Target, a bacterial DUF4258 domain-containing protein: MFDINKLNSDLWLALDNNKDFFKQELYRELCEEHILYGIQVKELARREDRDDVLFLLLDSSNRYAVVHLTWTGKEEKNSYFPATRLYSNFTDVINANNY

Starting nanobody, numbered sequentially along the chain: QVQLQESGGGLVQAGGSLRLSCAASGNISRIYRMGWYRQAPGKERELVASILSSGYTNYADSVKGRFTISRDNAKNTVYLQMNSLKPEDTAVYYCAANKEIFLGSGGPIAMSKRYWGQGTQVTVSS

Predicted complex (target, then binder):
Amino acid sequence: MFDINKLNSDLWLALDNNKDFFKQELYRELCEEHILYGIQVKELARREDRDDVLFLLLDSSNRYAVVHLTWTGKEEKNSYFPATRLYSNFTDVINANNY
Amino acid sequence: QVQLQESGGGLVQAGGSLRLSCAASGNISRIYRMGWYRQAPGKERELVASILSSGYTNYADSVKGRFTISRDNAKNTVYLQMNSLKPEDTAVYYCAANKEIFLGSGGPIAMSKRYWGQGTQVTVSS
Repeated sequence: MFDINKLNSDLWLALDNNKDFFKQELYRELCEEHILYGIQVKELARREDRDDVLFLLLDSSNRYAVVHLTWTGKEEKNSYFPATRLYSNFTDVINANNY
Repeated sequence: QVQLQESGGGLVQAGGSLRLSCAASGNISRIYRMGWYRQAPGKERELVASILSSGYTNYADSVKGRFTISRDNAKNTVYLQMNSLKPEDTAVYYCAANKEIFLGSGGPIAMSKRYWGQGTQVTVSS
């Protein structure tokens, strides 16, 4: 379960999950072939050193995505972008992303 | 390695209904989305409706209120109920399934691989 206190505070900042700023950029970038296309998300935290944002997937899977946003403000032509890492639980997010 | 078998297409008068079916077989693990696309002559293929394994649905604006996507998990089959059909709905309808795949050996980038059916013709006469 998401807990900002378990993320490295030198790297990660909690986001106001009542806001849509990073989520809306994600949706602008997604092409129809992308792994996240059509999946609702909730933004949780961001990391400035890599333009990474942590999202919760709202598809009943209880999975997390760390997404490297491109900040182009428009649909990506290659479904690799924005590069997306999926994690089955929050512990796996911590283990891979606290460096 | 995923096969998609469509059925239910045909000729129907405007205002009528059809129900499309798509059964998935083969290596169907990690399929997370199934859906229907259509392509009219001279046009690009477009999404009509999709359904996630969770049951969440998405529809093109042009079909909302008229078409309903549903699934039978036991049969690995999705359905498209098409009501109030219009001549503009005339197209080849393709079933698609999206499967999660992972790239890289130690920090997996997640991608989608899409599989297509052969298509079924829907023709709506005025």

All structures and binding outcomes here came from computational predictions, and none was measured.

The first mutant, S112Y, was predicted to destabilize the complex severely. In the starting design, this CDR3 serine rested against the target's I35, and with tyrosine there the nanobody could no longer be placed reliably. The aromatic ring was probably too bulky to fit beside that target loop.

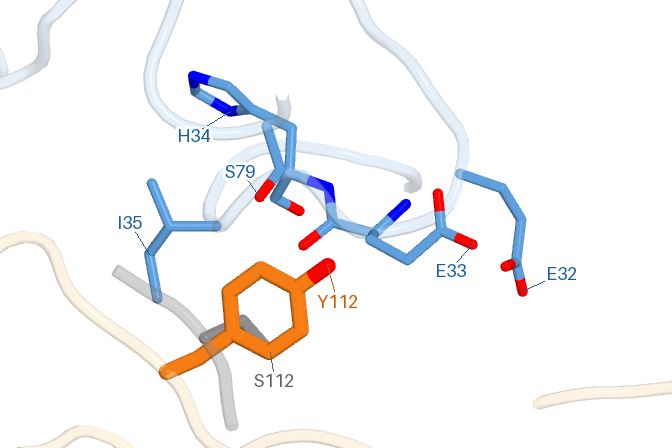
S112Y overlaid on the earlier pose, with the old side chain gray, the new one orange and target residues, including E33, H34 and I35, blue. Only one of the repeated predictions is pictured each time, with dashes for its possible hydrogen bonds; the text follows the consensus of the predictions, so the two can differ.

E100N+P108I+R114I, also made from the starting design, was predicted to be very damaging. In CDR3, E100 had formed a salt bridge with target R63 and R114 another with target E32, while P108 only grazed the target's T84–L86 strand. No dependable binding mode remained. Losing the charge pairs seemed the likeliest cause, although removing the proline could also have altered the loop.

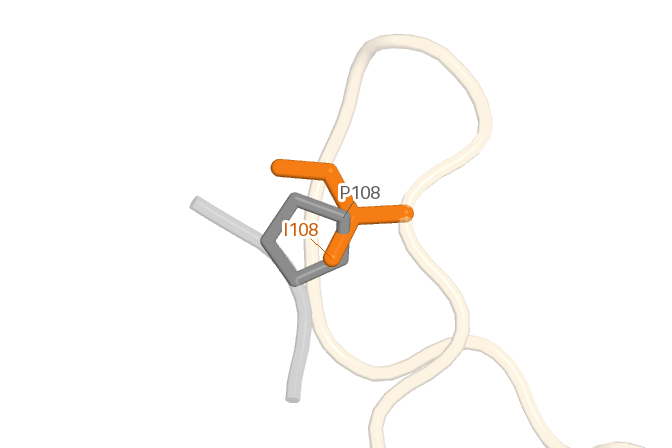
P108I overlaid on the earlier pose, with no target residue close enough to draw.

G107R was predicted to stabilize the complex and became the running best. The CDR3 glycine had made no lasting contact, whereas the arginine packed against target A96 and hydrogen-bonded through its backbone to target R85. In CDR2, Y56 also gained a hydrogen bond to the backbone of target L58. The new positive charge lay near the target's R50 and R85, so the added packing, or a less flexible backbone, presumably outweighed some repulsion.

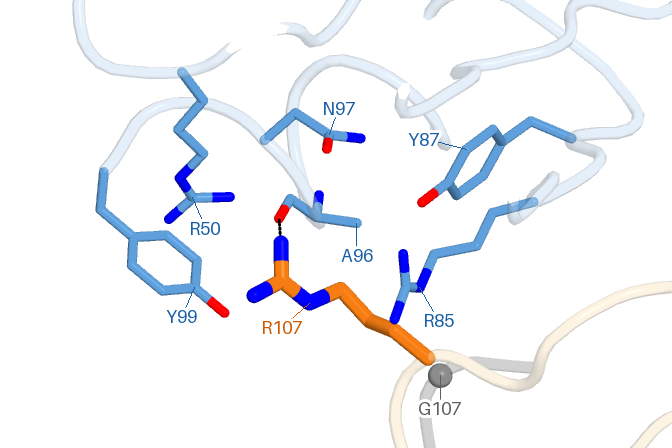
G107R beside target R50, R85 and A96.

Adding S54Q+Y56D+R107K to that design was predicted to destabilize the complex greatly. The CDR2 residues S54 and Y56 had both leaned on target D59, so an aspartate at 56 may have been repelled. Lysine kept the charge at binder position 107 but lacked arginine's broad, flat tip. With the mutant's placement uncertain, these effects could not be separated.

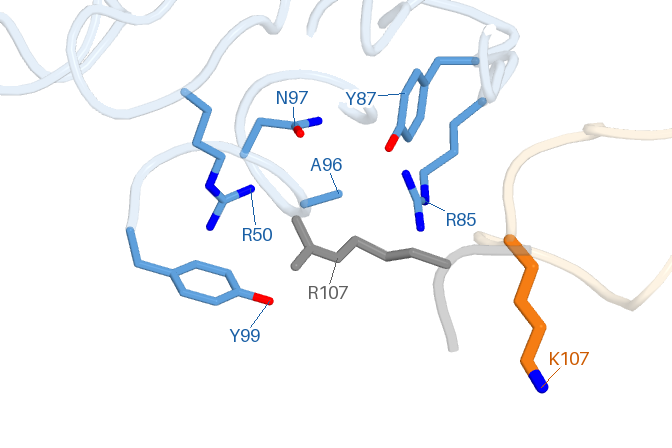
R107K overlaid on the earlier pose, near target R50, R85 and A96.

The prediction for R33N+P108V+I109L was heavy damage, and no trustworthy structure emerged. R33 in CDR1 had hydrogen-bonded to the backbone of target E32 and Y37, which the shorter asparagine might not reach. I109 in CDR3 had nestled among target Y80, A83 and R85, and changing its branching along with the neighbouring proline may have disturbed that fit.

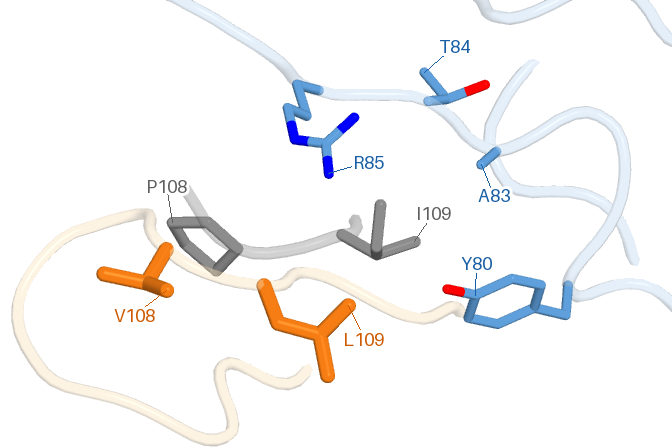
I109L and P108V on the earlier pose, with target Y80, A83, T84 and R85.

E100Y+R107Q+R114N was predicted to be highly damaging as well. It neutralized the CDR3 partners of target R63 and E32 and replaced the arginine lying against target A96. The nanobody had no well-defined position afterwards. As in the earlier mutant that changed E100 and R114 together, lost salt bridges were a plausible explanation.

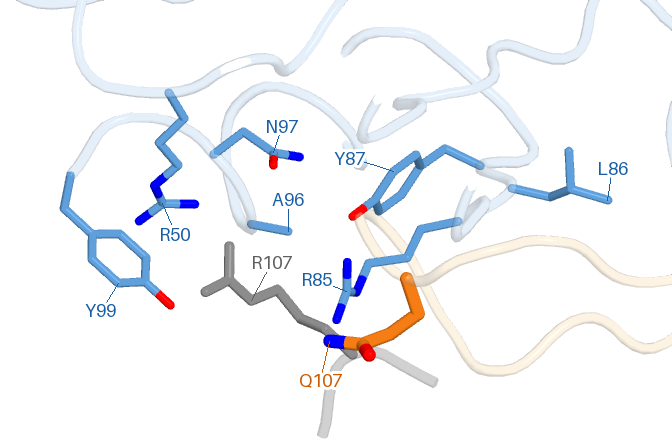
R107Q on the earlier pose, near target R50, R85 and A96.

E100D alone was predicted to destabilize the complex sharply. The binder's glutamate had packed against target I35 while pairing with target R63. Aspartate carries the same charge on a side chain one methylene shorter, yet it gave no reliable docking. This suggested that the position needed reach as well as negative charge.

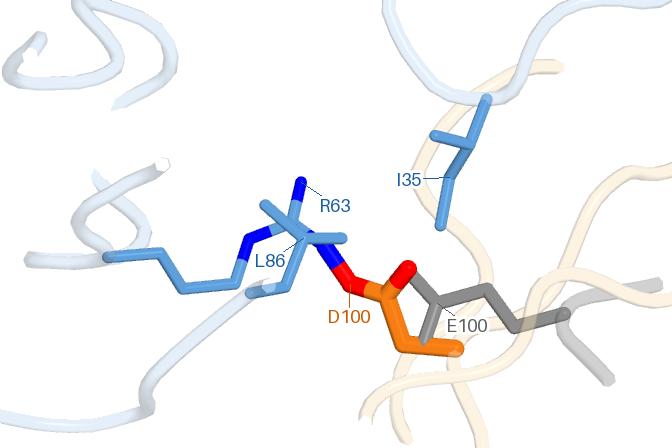
E100D with target I35, R63 and L86.

The single replacement M111V was predicted to be very damaging. The CDR3 methionine had lain against target S79 and Y80, and the valine mutant could not be positioned with confidence. In this background, a short, branched side chain may have been unable to supply the packing that the long, flexible one provided.

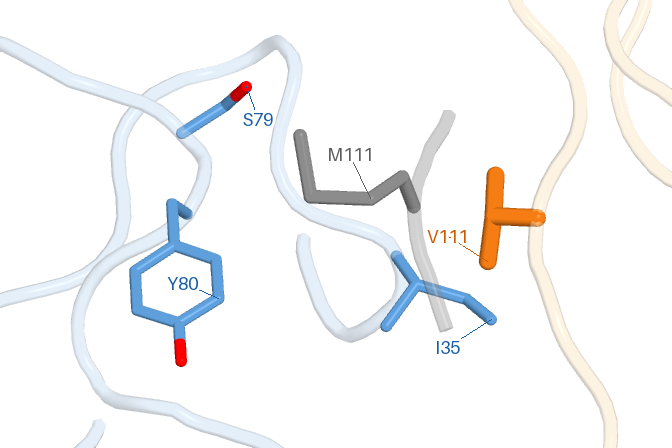
M111V with target I35, S79 and Y80.

Y32I+Y56W+M111V was predicted to be advantageous, and all three replacements joined G107R in the running best. In CDR1, I32 kept the tyrosine's contact with target I35. In CDR2, W56 gave up target L58 and D59 to pack against target Y37 and G38, a plausible resting place for a broad ring. V111 only brushed target I35 and Y80. Elsewhere, binder L52 and L103 gained packing on target G38 and Y80 respectively, while binder Y37 and A110 lost theirs on target E32 and I35.

The same valine had been very damaging by itself, so its effect evidently depended on the rest of the sequence. The new CDR2 packing may have compensated, but Y56W was never tested apart from Y32I.

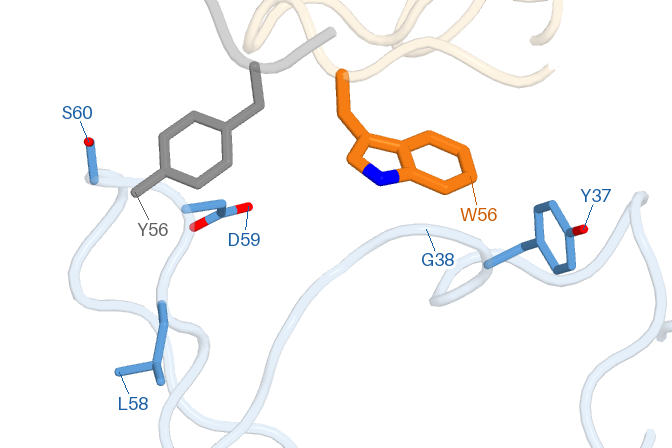
Y56W among target Y37, G38, L58 and D59.

On this new background, L103F+I109F+V111L was predicted to destabilize the complex strongly. All three CDR3 positions lay around target Y80. L111 now packed against that ring, but F103 made no consistent target contact, and F109 lost it while keeping target A83 and R85. Framework Y37 regained packing on target E32. Enlarging three side chains around one tyrosine probably crowded the patch, even though all stayed hydrophobic.

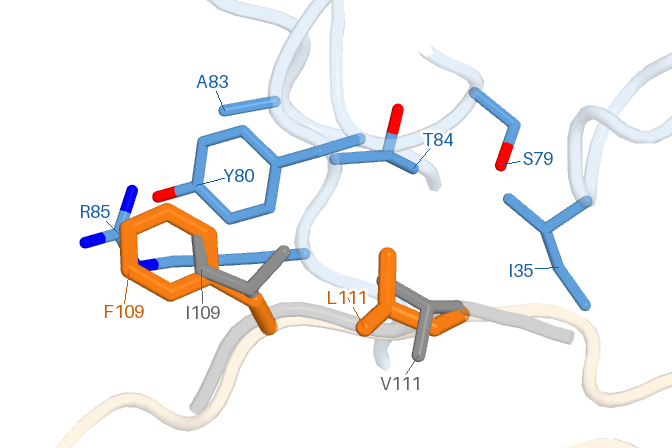
I109F and V111L with target I35, Y80, A83 and R85.

Severe damage was predicted for R33N+R107N+I109R, which yielded no convincing arrangement of the two proteins. Binder R33 had hydrogen-bonded to the backbone of target H34 and Y37, and binder R107 and I109 had both packed against target R85. Arginine at 109 would put a positive charge beside that residue in place of a hydrophobic contact, a likely penalty on top of shortening the other two side chains.

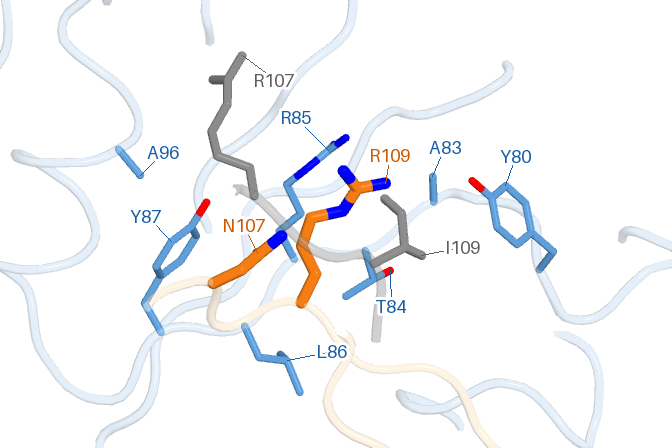
I109R and R107N overlaid on the earlier pose, with target Y80, R85 and A96.

R114N by itself was predicted to destabilize the complex greatly. In the running best, this CDR3 arginine formed salt bridges with target E32 and E33 and also packed against the latter. Asparagine is short and neutral, and it left the binding mode unresolved. The single change supported the idea that this acidic part of the target needed a long, positive partner.

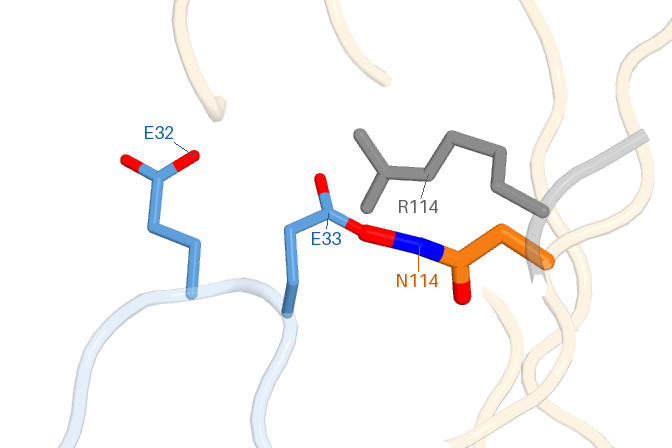
R114N beside target E32 and E33.

N58D+L103I+S112T was predicted to stabilize the complex and was carried forward as the running best. In CDR2, D58 kept the hydrogen bond to target Y37 and added packing against it. In CDR3, I103 stayed on target Y80, while T112 kept the hydrogen bond to the backbone of target E33 and added packing on target I35, as its extra methyl group would allow.

Framework Y37 also regained packing on target E32, although binder I32 left target I35 and binder R33 lost its hydrogen bond to the backbone of target Y37. The gain may have come from filling small gaps while preserving polar contacts, but no one replacement could be credited.

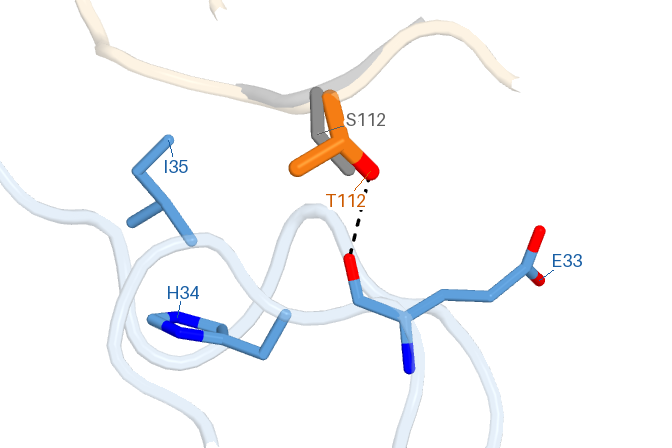
S112T beside target E33, H34 and I35.

R33Y+E100M+P108S was predicted to be highly damaging. By now binder R33 formed a salt bridge with target E32, and binder E100 still paired with target R63. Tyrosine and methionine could offer packing but neither charge, and serine may have loosened CDR3 where the proline had been. The model was too uncertain to show which mattered most.

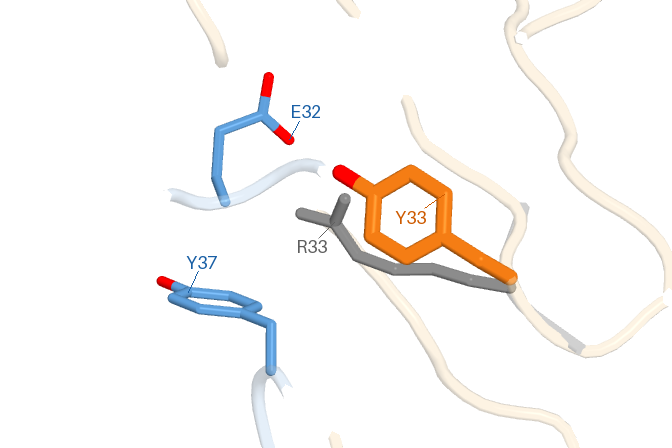
R33Y on the earlier pose, with target E32 and Y37.

With E100W+I109F+R114Y, the complex was predicted to be far less stable, and no credible binding geometry was found. These CDR3 replacements put aromatic rings where charged side chains had met target R63, E32 and E33, and where isoleucine had fitted beside target Y80. Extra hydrophobic surface was apparently no substitute for matching charge and shape.

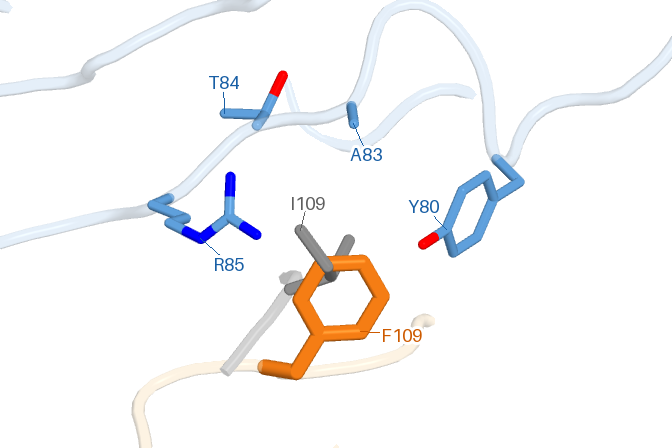
I109F on the earlier pose, with target Y80, A83 and R85.

R33N+I109A+T112S was likewise predicted to destabilize the complex severely. It removed the CDR1 charge that paired with target E32, most of the CDR3 side chain lying on target Y80, A83 and R85, and the threonine methyl near target I35. The nanobody's placement became unreliable. Serine at 112 had served in earlier running bests, which made the other two replacements the stronger suspects.

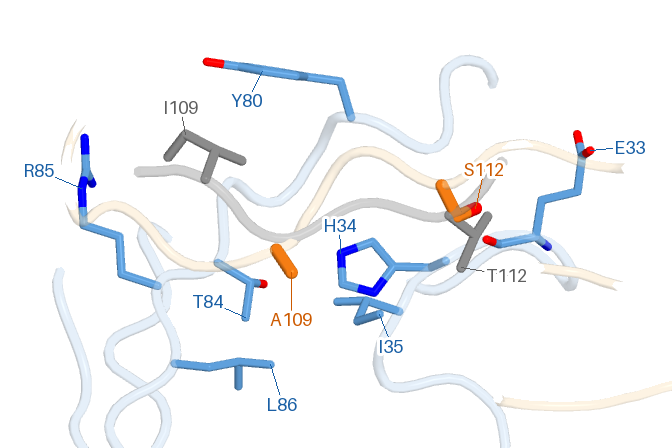
I109A and T112S overlaid on the earlier pose, with target E33, I35, Y80 and R85.

I109L+V111L+T112Q was predicted to be damaging, though less drastically. In CDR3, L109 kept the isoleucine's partners, and Q112 hydrogen-bonded to the backbone of target E33 and H34 while still touching target I35. Binder R107 gained a salt bridge with target D52, and binder A110 gained packing on target I35.

On the other hand, binder L111 only skimmed target Y80, binder I103 lost that contact, and binder R33 and Y37 stopped packing on target Y37 and E32 respectively. The new polar contacts seemingly did not make up for the poorer packing.

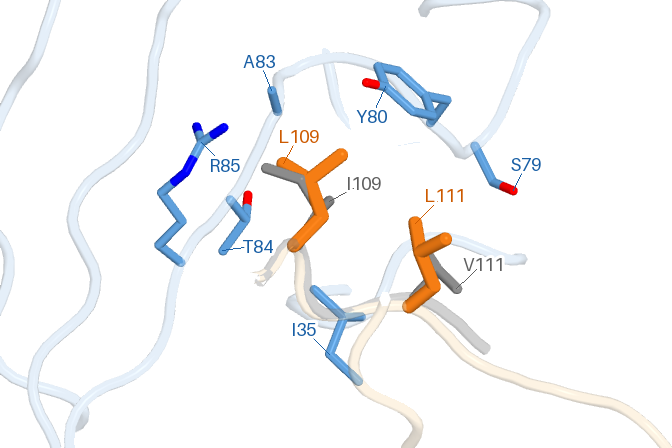
I109L and V111L with target I35, S79, Y80 and R85.

T112I was predicted to destabilize the complex. Isoleucine preserved this CDR3 position's packing against target I35, but had no hydroxyl to hydrogen-bond with the backbone of target E33. No other contact changed, so the lost bond was the most direct explanation. Threonine appeared to suit the site by providing both interactions with little bulk.

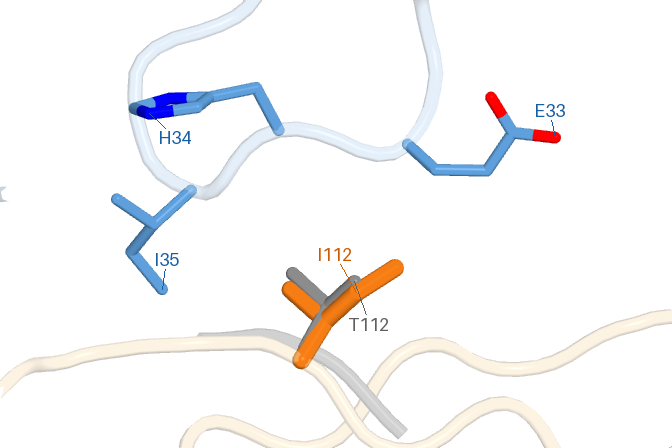
T112I beside target E33, H34 and I35.

R33K+R107G+A110S was predicted to be very damaging. In CDR1, K33 kept the salt bridge and hydrogen bond with target E32 but no longer packed on target Y37. In CDR3, G107 scarcely reached target R85, whereas S110 retained the alanine's contacts and added target I35. Binder I32 also returned to target I35, but binder D58 lost packing on target Y37 and binder E100 lost its salt bridge with target R63. Undoing the advantageous G107R probably contributed, although its share was not isolated.

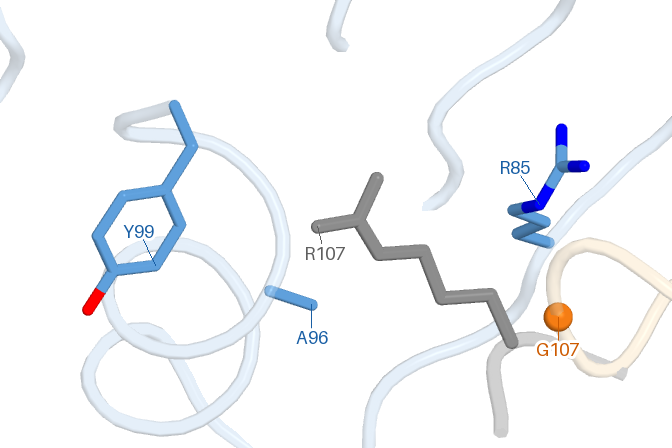
R107G near target R85, A96 and Y99.

The best design overall was Y32I+Y56W+N58D+L103I+G107R+M111V+S112T, which had a confidently modelled interface and was predicted to form a much more stable complex than the starting nanobody.

Its sequence: QVQLQESGGGLVQAGGSLRLSCAASGNISRIIRMGWYRQAPGKERELVASILSSGWTDYADSVKGRFTISRDNAKNTVYLQMNSLKPEDTAVYYCAANKEIFIGSGRPIAVTKRYWGQGTQVTVSS

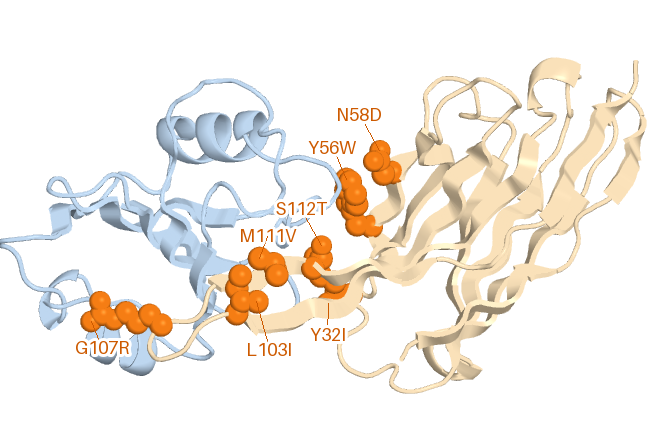
The whole final complex, with the target pale blue, the binder pale orange and side chains that differ from the start as orange spheres.

Taken together, the predictions favored long, charged binder side chains opposite the target's charges: R114 against target E32 and E33, E100 against target R63, and R33 against target E32. Single replacements supported the first two, while R33 was only changed in combinations. They also favored arginine over glycine at binder position 107, beside target R85, and a small hydroxyl-bearing residue at 112, where threonine met both the backbone of target E33 and the side chain of target I35.

Around target Y80, the preferred design used the compact, branched side chains of binder I103, I109 and V111, with A110 pairing backbone to backbone with target T84. The valine was favored only in the company of I32 and W56. In CDR2, L52, W56 and D58 covered target Y37 and G38, and framework Y37 hydrogen-bonded to target E32. The predictions argued against shortening or neutralizing the salt-bridging residues, crowding target Y80 with larger side chains, and giving binder position 112 either a bulky side chain or one that cannot hydrogen-bond.